Nanobody design against a Sphingomonas Sel1 repeat family protein

Target, a Sel1 repeat family protein from an unclassified Sphingomonas (possibly one domain of it): MHSGDEGLRWLDLGIRYSSGTDDTRIDLVEAHKWFNLAAMSGLDTAQEWRSEIATDMTARQIAQAQKAARAFVAMGARVN

Starting nanobody (VHH): EVQLVESGGGLVQPGGSLRLSCAASGYTFSIAFMGWYRQAPGKGREFVAAISRRGTISYADSVKGRFTISRDNSKNTVYLQMNSLRAEDTAVYYCAARLSGPDGETYWGQGTQVTVSS

Backbone model:
């Protein structure tokens, strides 16, 4: 299943949080979460970005990001 | 201290092309990624393109197919080839580089003006 508009938006969010902008401060936990979600939608590029930023994160940060991604999916399923 | 030097901006007609360059220097670390952002007057800074150390690339939807980011593997230099330029591409273009590490910071260049005008 694949990348629809949602996956591409999630990929963009991951990039935004990994570099920071006027509207978005650097937050690698958020970036990893959004790359996780984009990768789950089938975007191989998101998987590569996730791997890239993971080398800059602690294990606790990665676990936090994975938990946040699971929570996001759970909320979406509930709202259906 | 990390310094980013952008070059290549200028005035160009719609449909024209420009090539931006950004070189990173003054560091004792590795750079995790480099990228380009832009800011039009009165608007926030928006993502344009990024390339990672391993060559993973992403583009904003608004520039896909028109802009190409690349990196010189022998230097910490990134390029943005901008083709088929439109008036809405007018902005100050900023280079960004994020250092490796969990506490890595993003450094920004001073910006280079791109103006697309008939």
């Amino acid at each position: 299943m694949h990348s629809g508009d949602e996956g591409l938006r999630w990929l963009d969010l991951g990039i935004r949080y990994s570099s920071g902008t006027d509207d978005t401060r650097i937050d690698l936990v958020e970036a990893h979460k959004w790359f996780n979600l984009a990768a789950m939608s089938g975007l191989d590029t998101a998987q590569e970005w996730r791997s890239e930023i993971a080398t800059d994160m602690t294990a606790r940060q990665i676990a936090q990001a994975q938990k946040a991604a699971r929570a996001f999916v759970a909320m979406g399923a509930r709202v259906n | 201290e990390v310094q980013l030097v952008e070059s290549g901006g200028g005035l160009v007609q719609p449909g024209g092309s420009l090539r931006l360059s950004c070189a990173a220097s003054g560091y004792t670390f590795s750079i995790a990624f480099m990228g380009w952002y832009r800011q039009a007057p009165g608007k926030g800074r928006e993502f344009v393109a990024a390339i990672s150390r391993r060559g993973t690339i992403s583009y904003a939807d608004s520039v896909k197919g028109r802009f190409t980011i690349s990196r010189d593997n022998s230097k910490n230099t990134v390029y943005l080839q901008m083709n088929s330029l439109r008036a809405e591409d007018t902005a100050v273009y900023y280079c960004a580089a994020r250092l490796s590490g969990p506490d890595g910071e993003t450094y920004w260049g001073q910006g280079t003006q791109v103006t697309v005008s008939s």

The site is mostly helical. In the starting design, binder F33, F47, A50, S52, T56 and S58 cover a patch formed by target I15, S19 and W49. Acidic residues surround it, and binder R45, R54 and R98 form salt bridges with target D22, E52 and D56, respectively. Numbering is sequential along each chain and follows no antibody scheme.

All structures and outcomes here are computed, and none is measured. Each design is made from the best one so far, called the template, and compared with it.

1. Under T106→Q, the predicted affinity stays about the same. In CDR3, glutamine keeps threonine's hydrogen bond to the backbone of target S19 and also reaches target I26. Binder P102 meanwhile comes away from target D56, which may cancel the gain. The starting design remains the template.

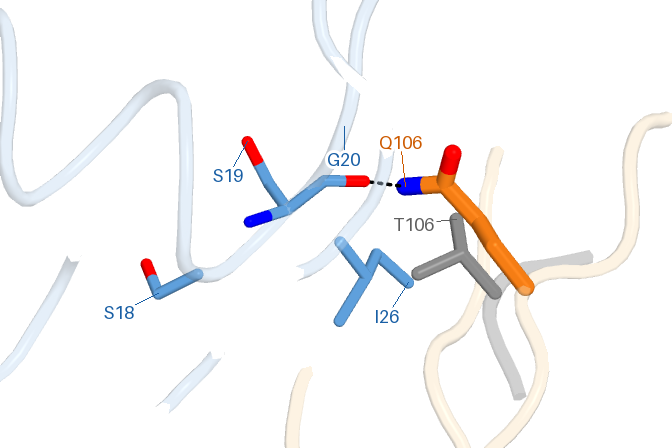
T106→Q beside target S18, S19, G20 and I26, with the old side chain gray, the new one orange and target residues blue. In every panel, a dashed line is a polar contact in that particular model; the description keeps to bonds found in a majority of the models.

2. A50→F + S100→N — predicted call: worse. In the template, A50 of CDR2 rests against target W49, and S100 of CDR3 only grazes target D56. The variant cannot be placed reliably on the target. Phenylalanine may crowd the tryptophan, but the effects of the two mutations cannot be separated, and neither is kept.

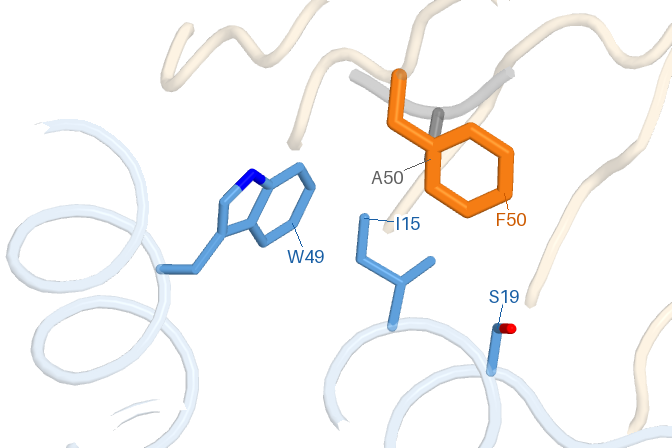
A50→F with target I15, S19 and W49.

3. S58→D leaves the predicted hold on the target looser than the template's. In CDR2, serine lies against target I15 and W49 and hydrogen-bonds to the latter. The aspartate variant has no dependable binding geometry, plausibly because a negative charge is costly beside nonpolar side chains on an already acidic surface.

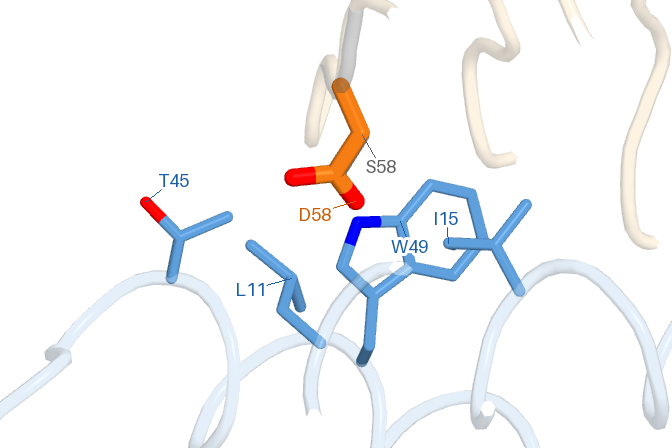
S58→D laid onto the template's pose, with target L11, I15, T45 and W49.

4. Under F33→L + S58→Y, the predicted affinity moves upward. Leucine in CDR1 covers target S19 and W49 as phenylalanine did. Tyrosine keeps serine's packing against target I15 and W49, extends to target L11 and D12, and hydrogen-bonds to D12 instead of W49. Binder A50 and P102 lose their packing against target W49 and D56, respectively. Tyrosine's wider reach is a plausible cause, though this design alone cannot assign the credit. Both mutations enter the template.

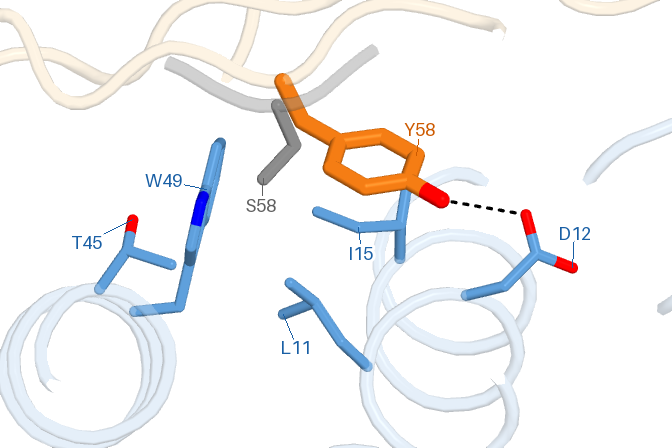
S58→Y with target L11, D12, I15, T45 and W49.

5. A50→F + Y58→M — predicted call: far worse. Phenylalanine meets target I15, S19 and W49, where alanine hardly reached W49. Methionine lies against target L11, I15, T45 and W49 but gives up tyrosine's contact with target D12, including the hydrogen bond. Binder T56 gains a hold on target E52, while binder L33 leaves target S19. Crowding by the new ring, the lost hydrogen bond or both may outweigh the added packing.

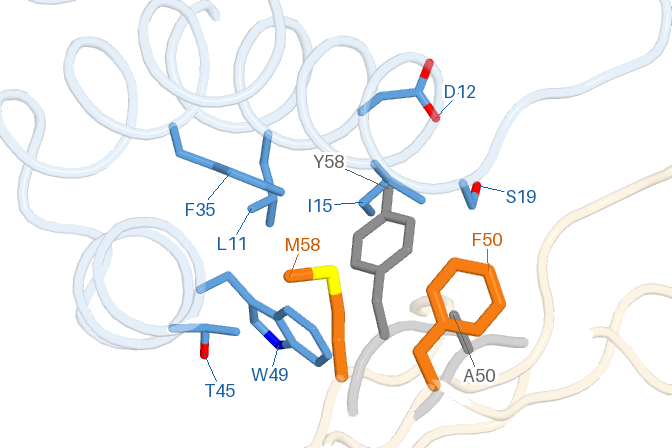
A50→F + Y58→M with target L11, D12, I15, S19, F35, T45 and W49.

6. P102→N leaves the modelled hold looser. This CDR3 residue shifts its contact from target T58 to target Q61. Binder R98 gains packing against target L28, but framework Y37 loses a hydrogen bond to target S19. Proline restricts the backbone, so replacing it may relax a useful loop shape.

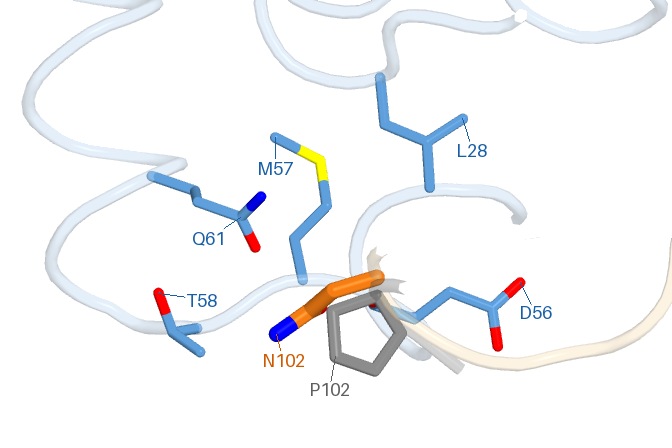
P102→N with target L28, D56, M57, T58 and Q61.

7. Under A32→E, the predicted affinity drops sharply. The alanine, in CDR1, sits just within reach of target D56, and the variant finds no convincing placement. A longer, negatively charged side chain is probably repelled by that aspartate.

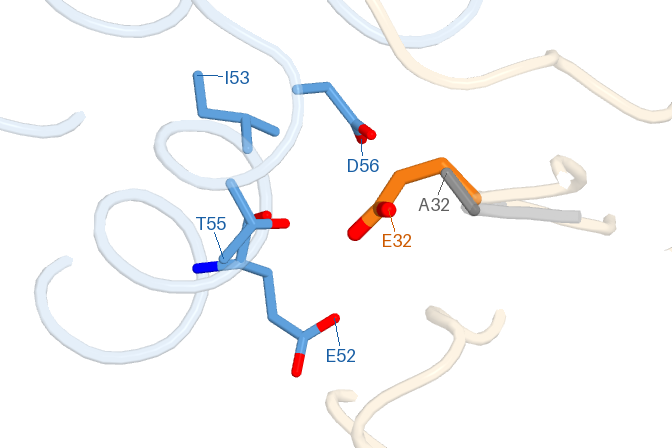
A32→E laid onto the template's pose, with target E52, I53, T55 and D56.

8. I57→K + Y58→S — predicted call: worse. Position 57 in CDR2 only skims target T45 and W49 with either side chain. Serine recovers its hydrogen bond to target W49 but loses tyrosine's contacts with target L11 and D12, while binder L33 picks up target S18. The contacts point toward position 58, although lysine may contribute.

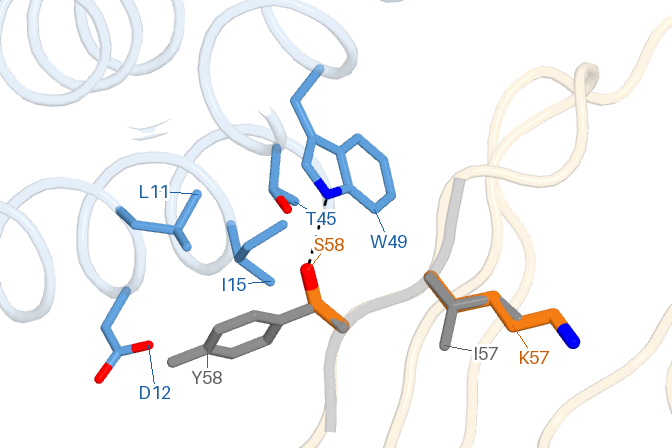
I57→K + Y58→S with target L11, D12, I15, T45 and W49.

9. P102→H leaves the predicted hold much looser. Proline rests on target T58 in the template, whereas the histidine variant yields no trustworthy complex. The larger ring may fit poorly, or the loop may need proline's stiffness.

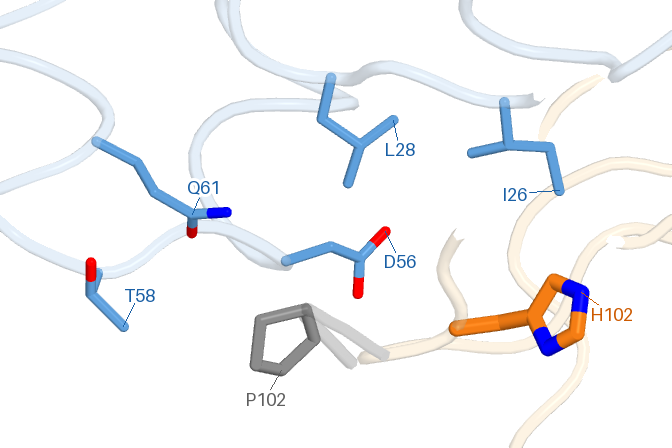
P102→H laid onto the template's pose, with target I26, L28, D56, T58 and Q61.

10. Under T56→A, the computed affinity hardly moves. Either residue at this CDR2 position lies against target W49, and binder R53 gains a backbone hydrogen bond to target E52. Threonine's hydroxyl therefore seems dispensable. The template keeps T56.

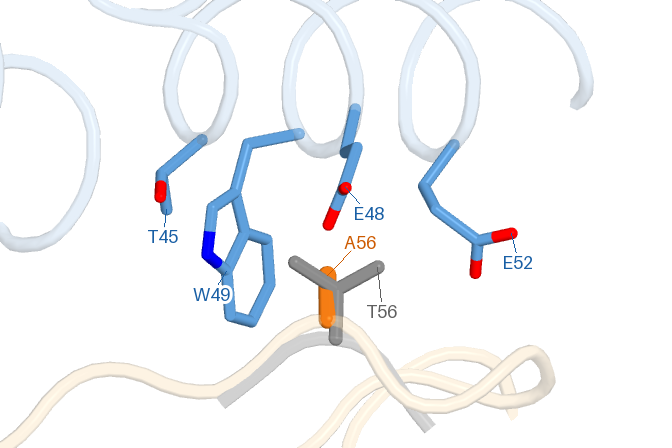
T56→A with target T45, E48, W49 and E52.

11. Y58→S — predicted call: worse. Serine touches target I15 and hydrogen-bonds to target W49, and binder A50 settles back against that tryptophan. Packing with target L11 and D12 disappears, along with the hydrogen bond to D12. This lone reversion isolates the value of tyrosine, which probably comes from a ring that covers nonpolar surface while carrying a hydroxyl out to the aspartate.

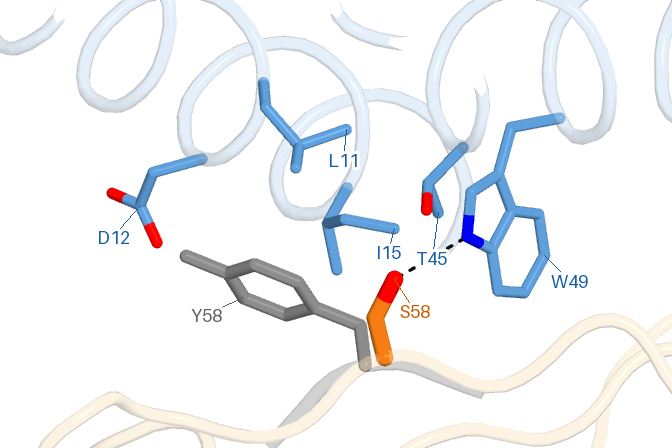
Y58→S with target L11, D12, I15, T45 and W49.

12. G101→A leaves the expected hold looser. The backbone of this CDR3 glycine hydrogen-bonds to target D56, while alanine makes no lasting contact. Glycine allows backbone angles that other residues resist, and the loop may need them to form this bond.

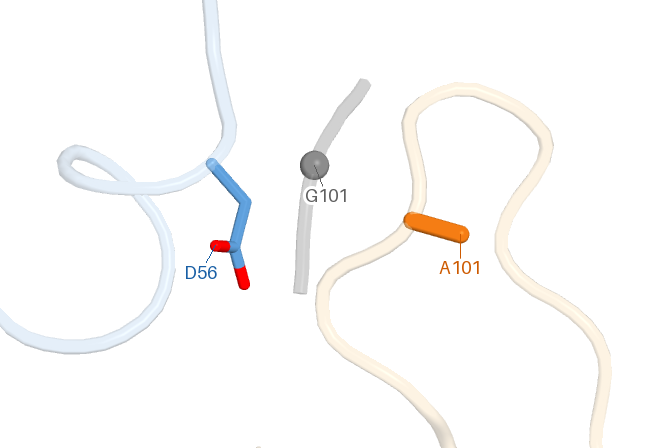
G101→A with target D56.

13. Under L33→I + T56→S, the predicted affinity is essentially unchanged. Isoleucine stays on target W49 and trades target S19 for S18, and serine touches target W49 as threonine did. Binder Y37 loses a hydrogen bond to target S19 without evident net cost. The conservative pair is tolerated but is not carried forward.

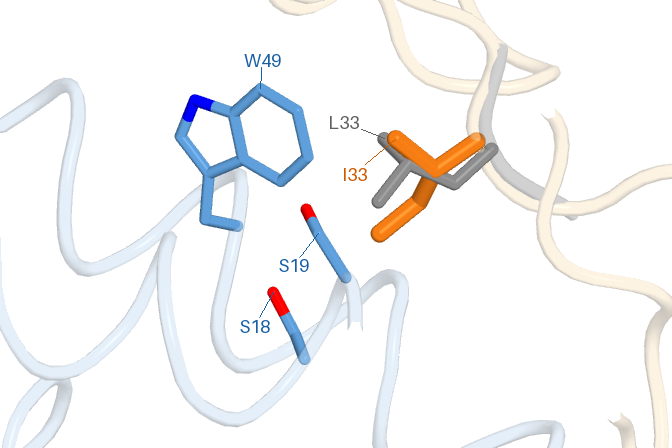
L33→I with target S18, S19 and W49.

14. P102→I — predicted call: far worse. Isoleucine loses proline's packing against target T58 and merely brushes target D56. Polar, aromatic and aliphatic replacements all fare worse, which suggests that proline's shape and backbone constraint matter more than its nonpolar character.

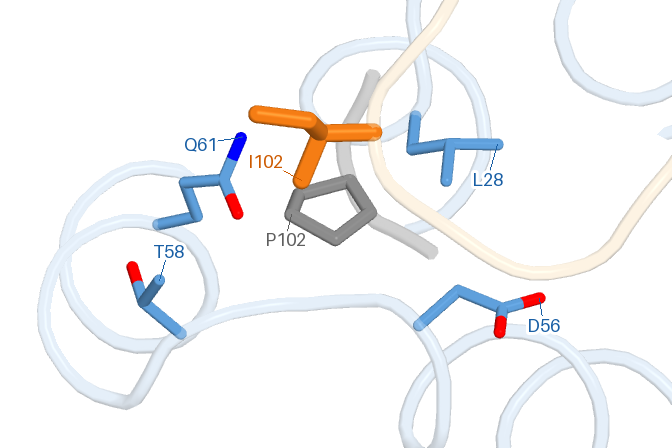
P102→I with target L28, D56, T58 and Q61.

15. T56→L leaves the predicted hold tighter. Where threonine packed only against target W49, leucine spans target E48, W49 and E52. Binder R53 gains a backbone hydrogen bond to target E52, while binder S52 and Y58 lose packing against target E52 and W49, respectively. Alanine produced the same backbone bond without benefit, so the likelier cause is leucine's reach over the tryptophan and the glutamates' carbon chains. L56 enters the template.

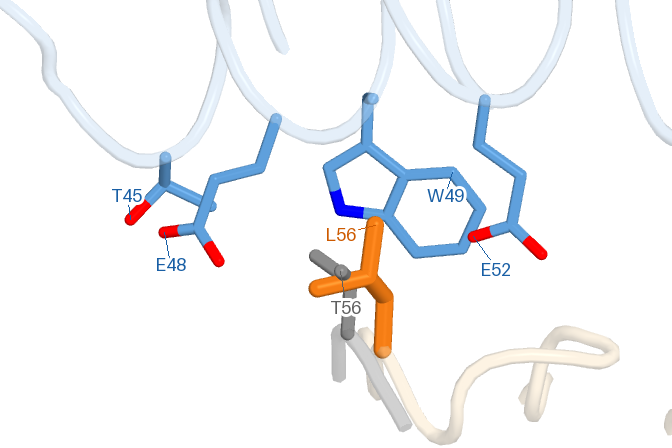
T56→L with target T45, E48, W49 and E52.

16. Under Y58→R, the modelled affinity moves downward. Arginine forms a salt bridge with target D12 and still touches target I15, but it loses tyrosine's packing against target L11 and D12. Elsewhere, binder R98 gains contact with target L28. Pairing the charge apparently does not make up for the missing ring.

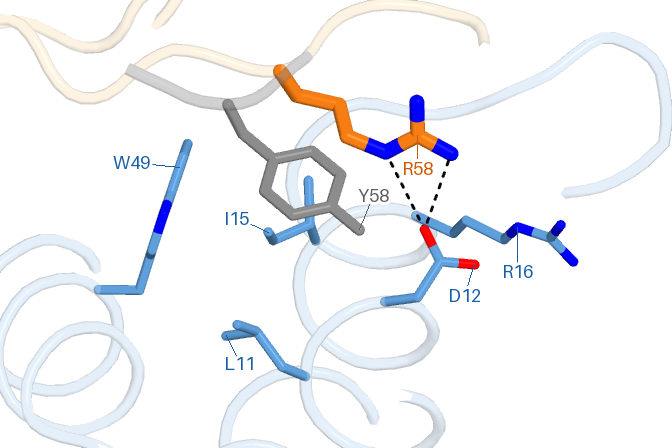
Y58→R with target L11, D12, I15, R16 and W49.

17. A32→S + T106→Q — predicted call: better. Alanine had only glancing contact with target E52 and D56, and serine makes no persistent contact here. Threonine at 106 scarcely reaches the target in this template, whereas glutamine hydrogen-bonds to the backbone of target S19 and lies against target I26. Binder Y37 and R98 gain packing with target S19 and L28, respectively, and binder P102 gains a backbone hydrogen bond to target Q61. Glutamine alone was neutral in design 1, so the gain may reflect the changed template, the serine or both. Both mutations are kept.

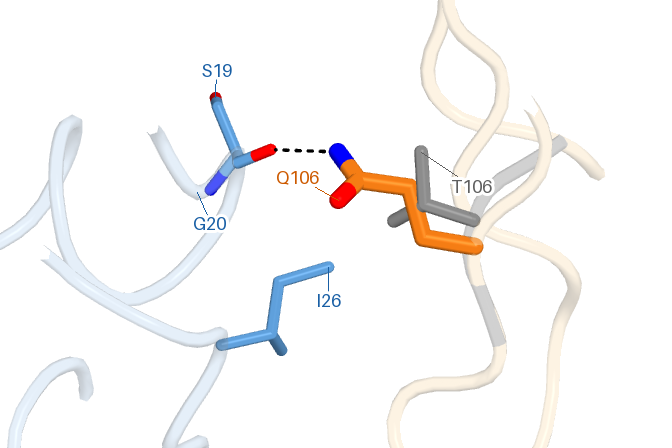
T106→Q with target S19, G20 and I26.

18. L33→R leaves the computed hold far looser. Leucine covered target S19 and W49, while arginine keeps W49 and hydrogen-bonds to the side chain and backbone of target S18. Binder R53 and Y58 gain some packing, but hydrogen bonds are lost from binder Y37 to target G20 and from binder S52 and R54 to target E52. A long, charged residue in the middle of the interface probably disturbs its neighbours.

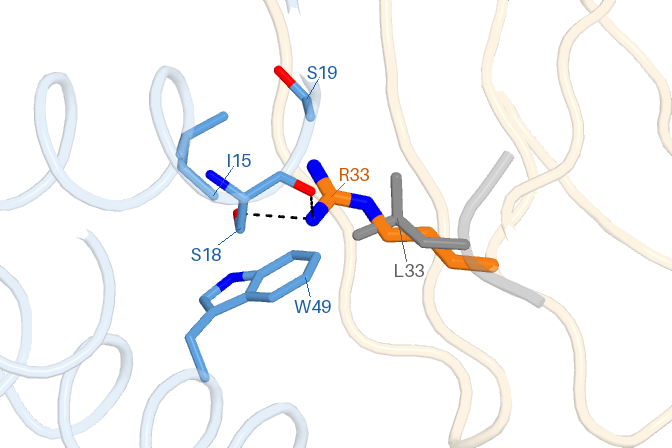
L33→R with target I15, S18, S19 and W49.

19. Under F29→S, the predicted affinity moves upward. Neither residue at this CDR1 position makes sustained contact with the target, and binder L56 loses its packing against target E52. The contacts do not explain the gain. S29 enters the template.

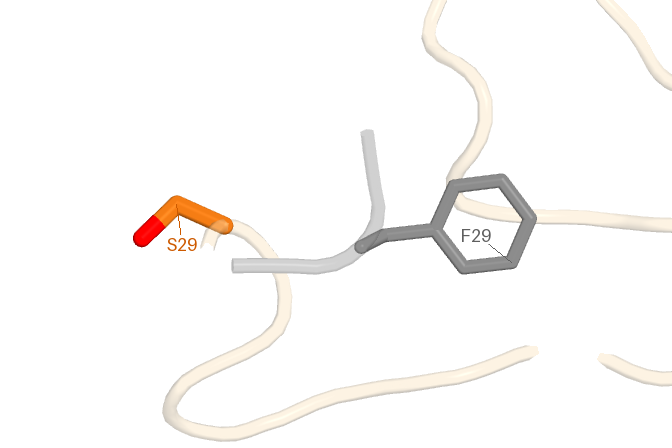
F29→S with the old binder laid onto the new pose and no target residue close enough to draw.

Design 19 is the best overall, carrying F29→S + A32→S + F33→L + T56→L + S58→Y + T106→Q. It is predicted to bind far better than the starting design, and its interface is modelled with confidence.

Final nanobody: EVQLVESGGGLVQPGGSLRLSCAASGYTSSISLMGWYRQAPGKGREFVAAISRRGLIYYADSVKGRFTISRDNSKNTVYLQMNSLRAEDTAVYYCAARLSGPDGEQYWGQGTQVTVSS

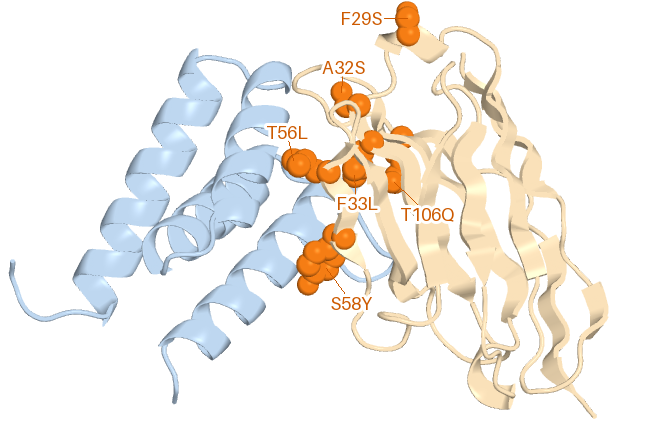
The final complex, with the target pale blue, the binder pale orange and side chains that differ from the start as orange spheres.

Against this target, the predictions favor uncharged side chains fitted over target L11, I15, S19 and W49. Tyrosine is the best residue tried at binder position 58, where it combines packing with a hydrogen bond to target D12. Leucine is favored at binder 56, against target E48 and W49, and a nonpolar residue such as leucine suits binder 33.

Around that patch, the favored design relies on polar contacts. Binder S52, R53 and R54 hydrogen-bond to target E52, and binder S32, R98 and G101 engage target D56. Binder Y37 and Q106 bond to the backbone of target S19, and binder R45 meets target D22. The predictions favor keeping G101 and P102 in CDR3, a small neutral residue at binder 32 and, for unclear reasons, serine at binder 29.

They disfavor acidic residues at binder 32 and 58, arginine at 33 and 58, and possibly phenylalanine at 50, which appears only alongside other mutations. A new salt bridge or hydrogen bond is not expected to help when it displaces good packing or neighbouring bonds.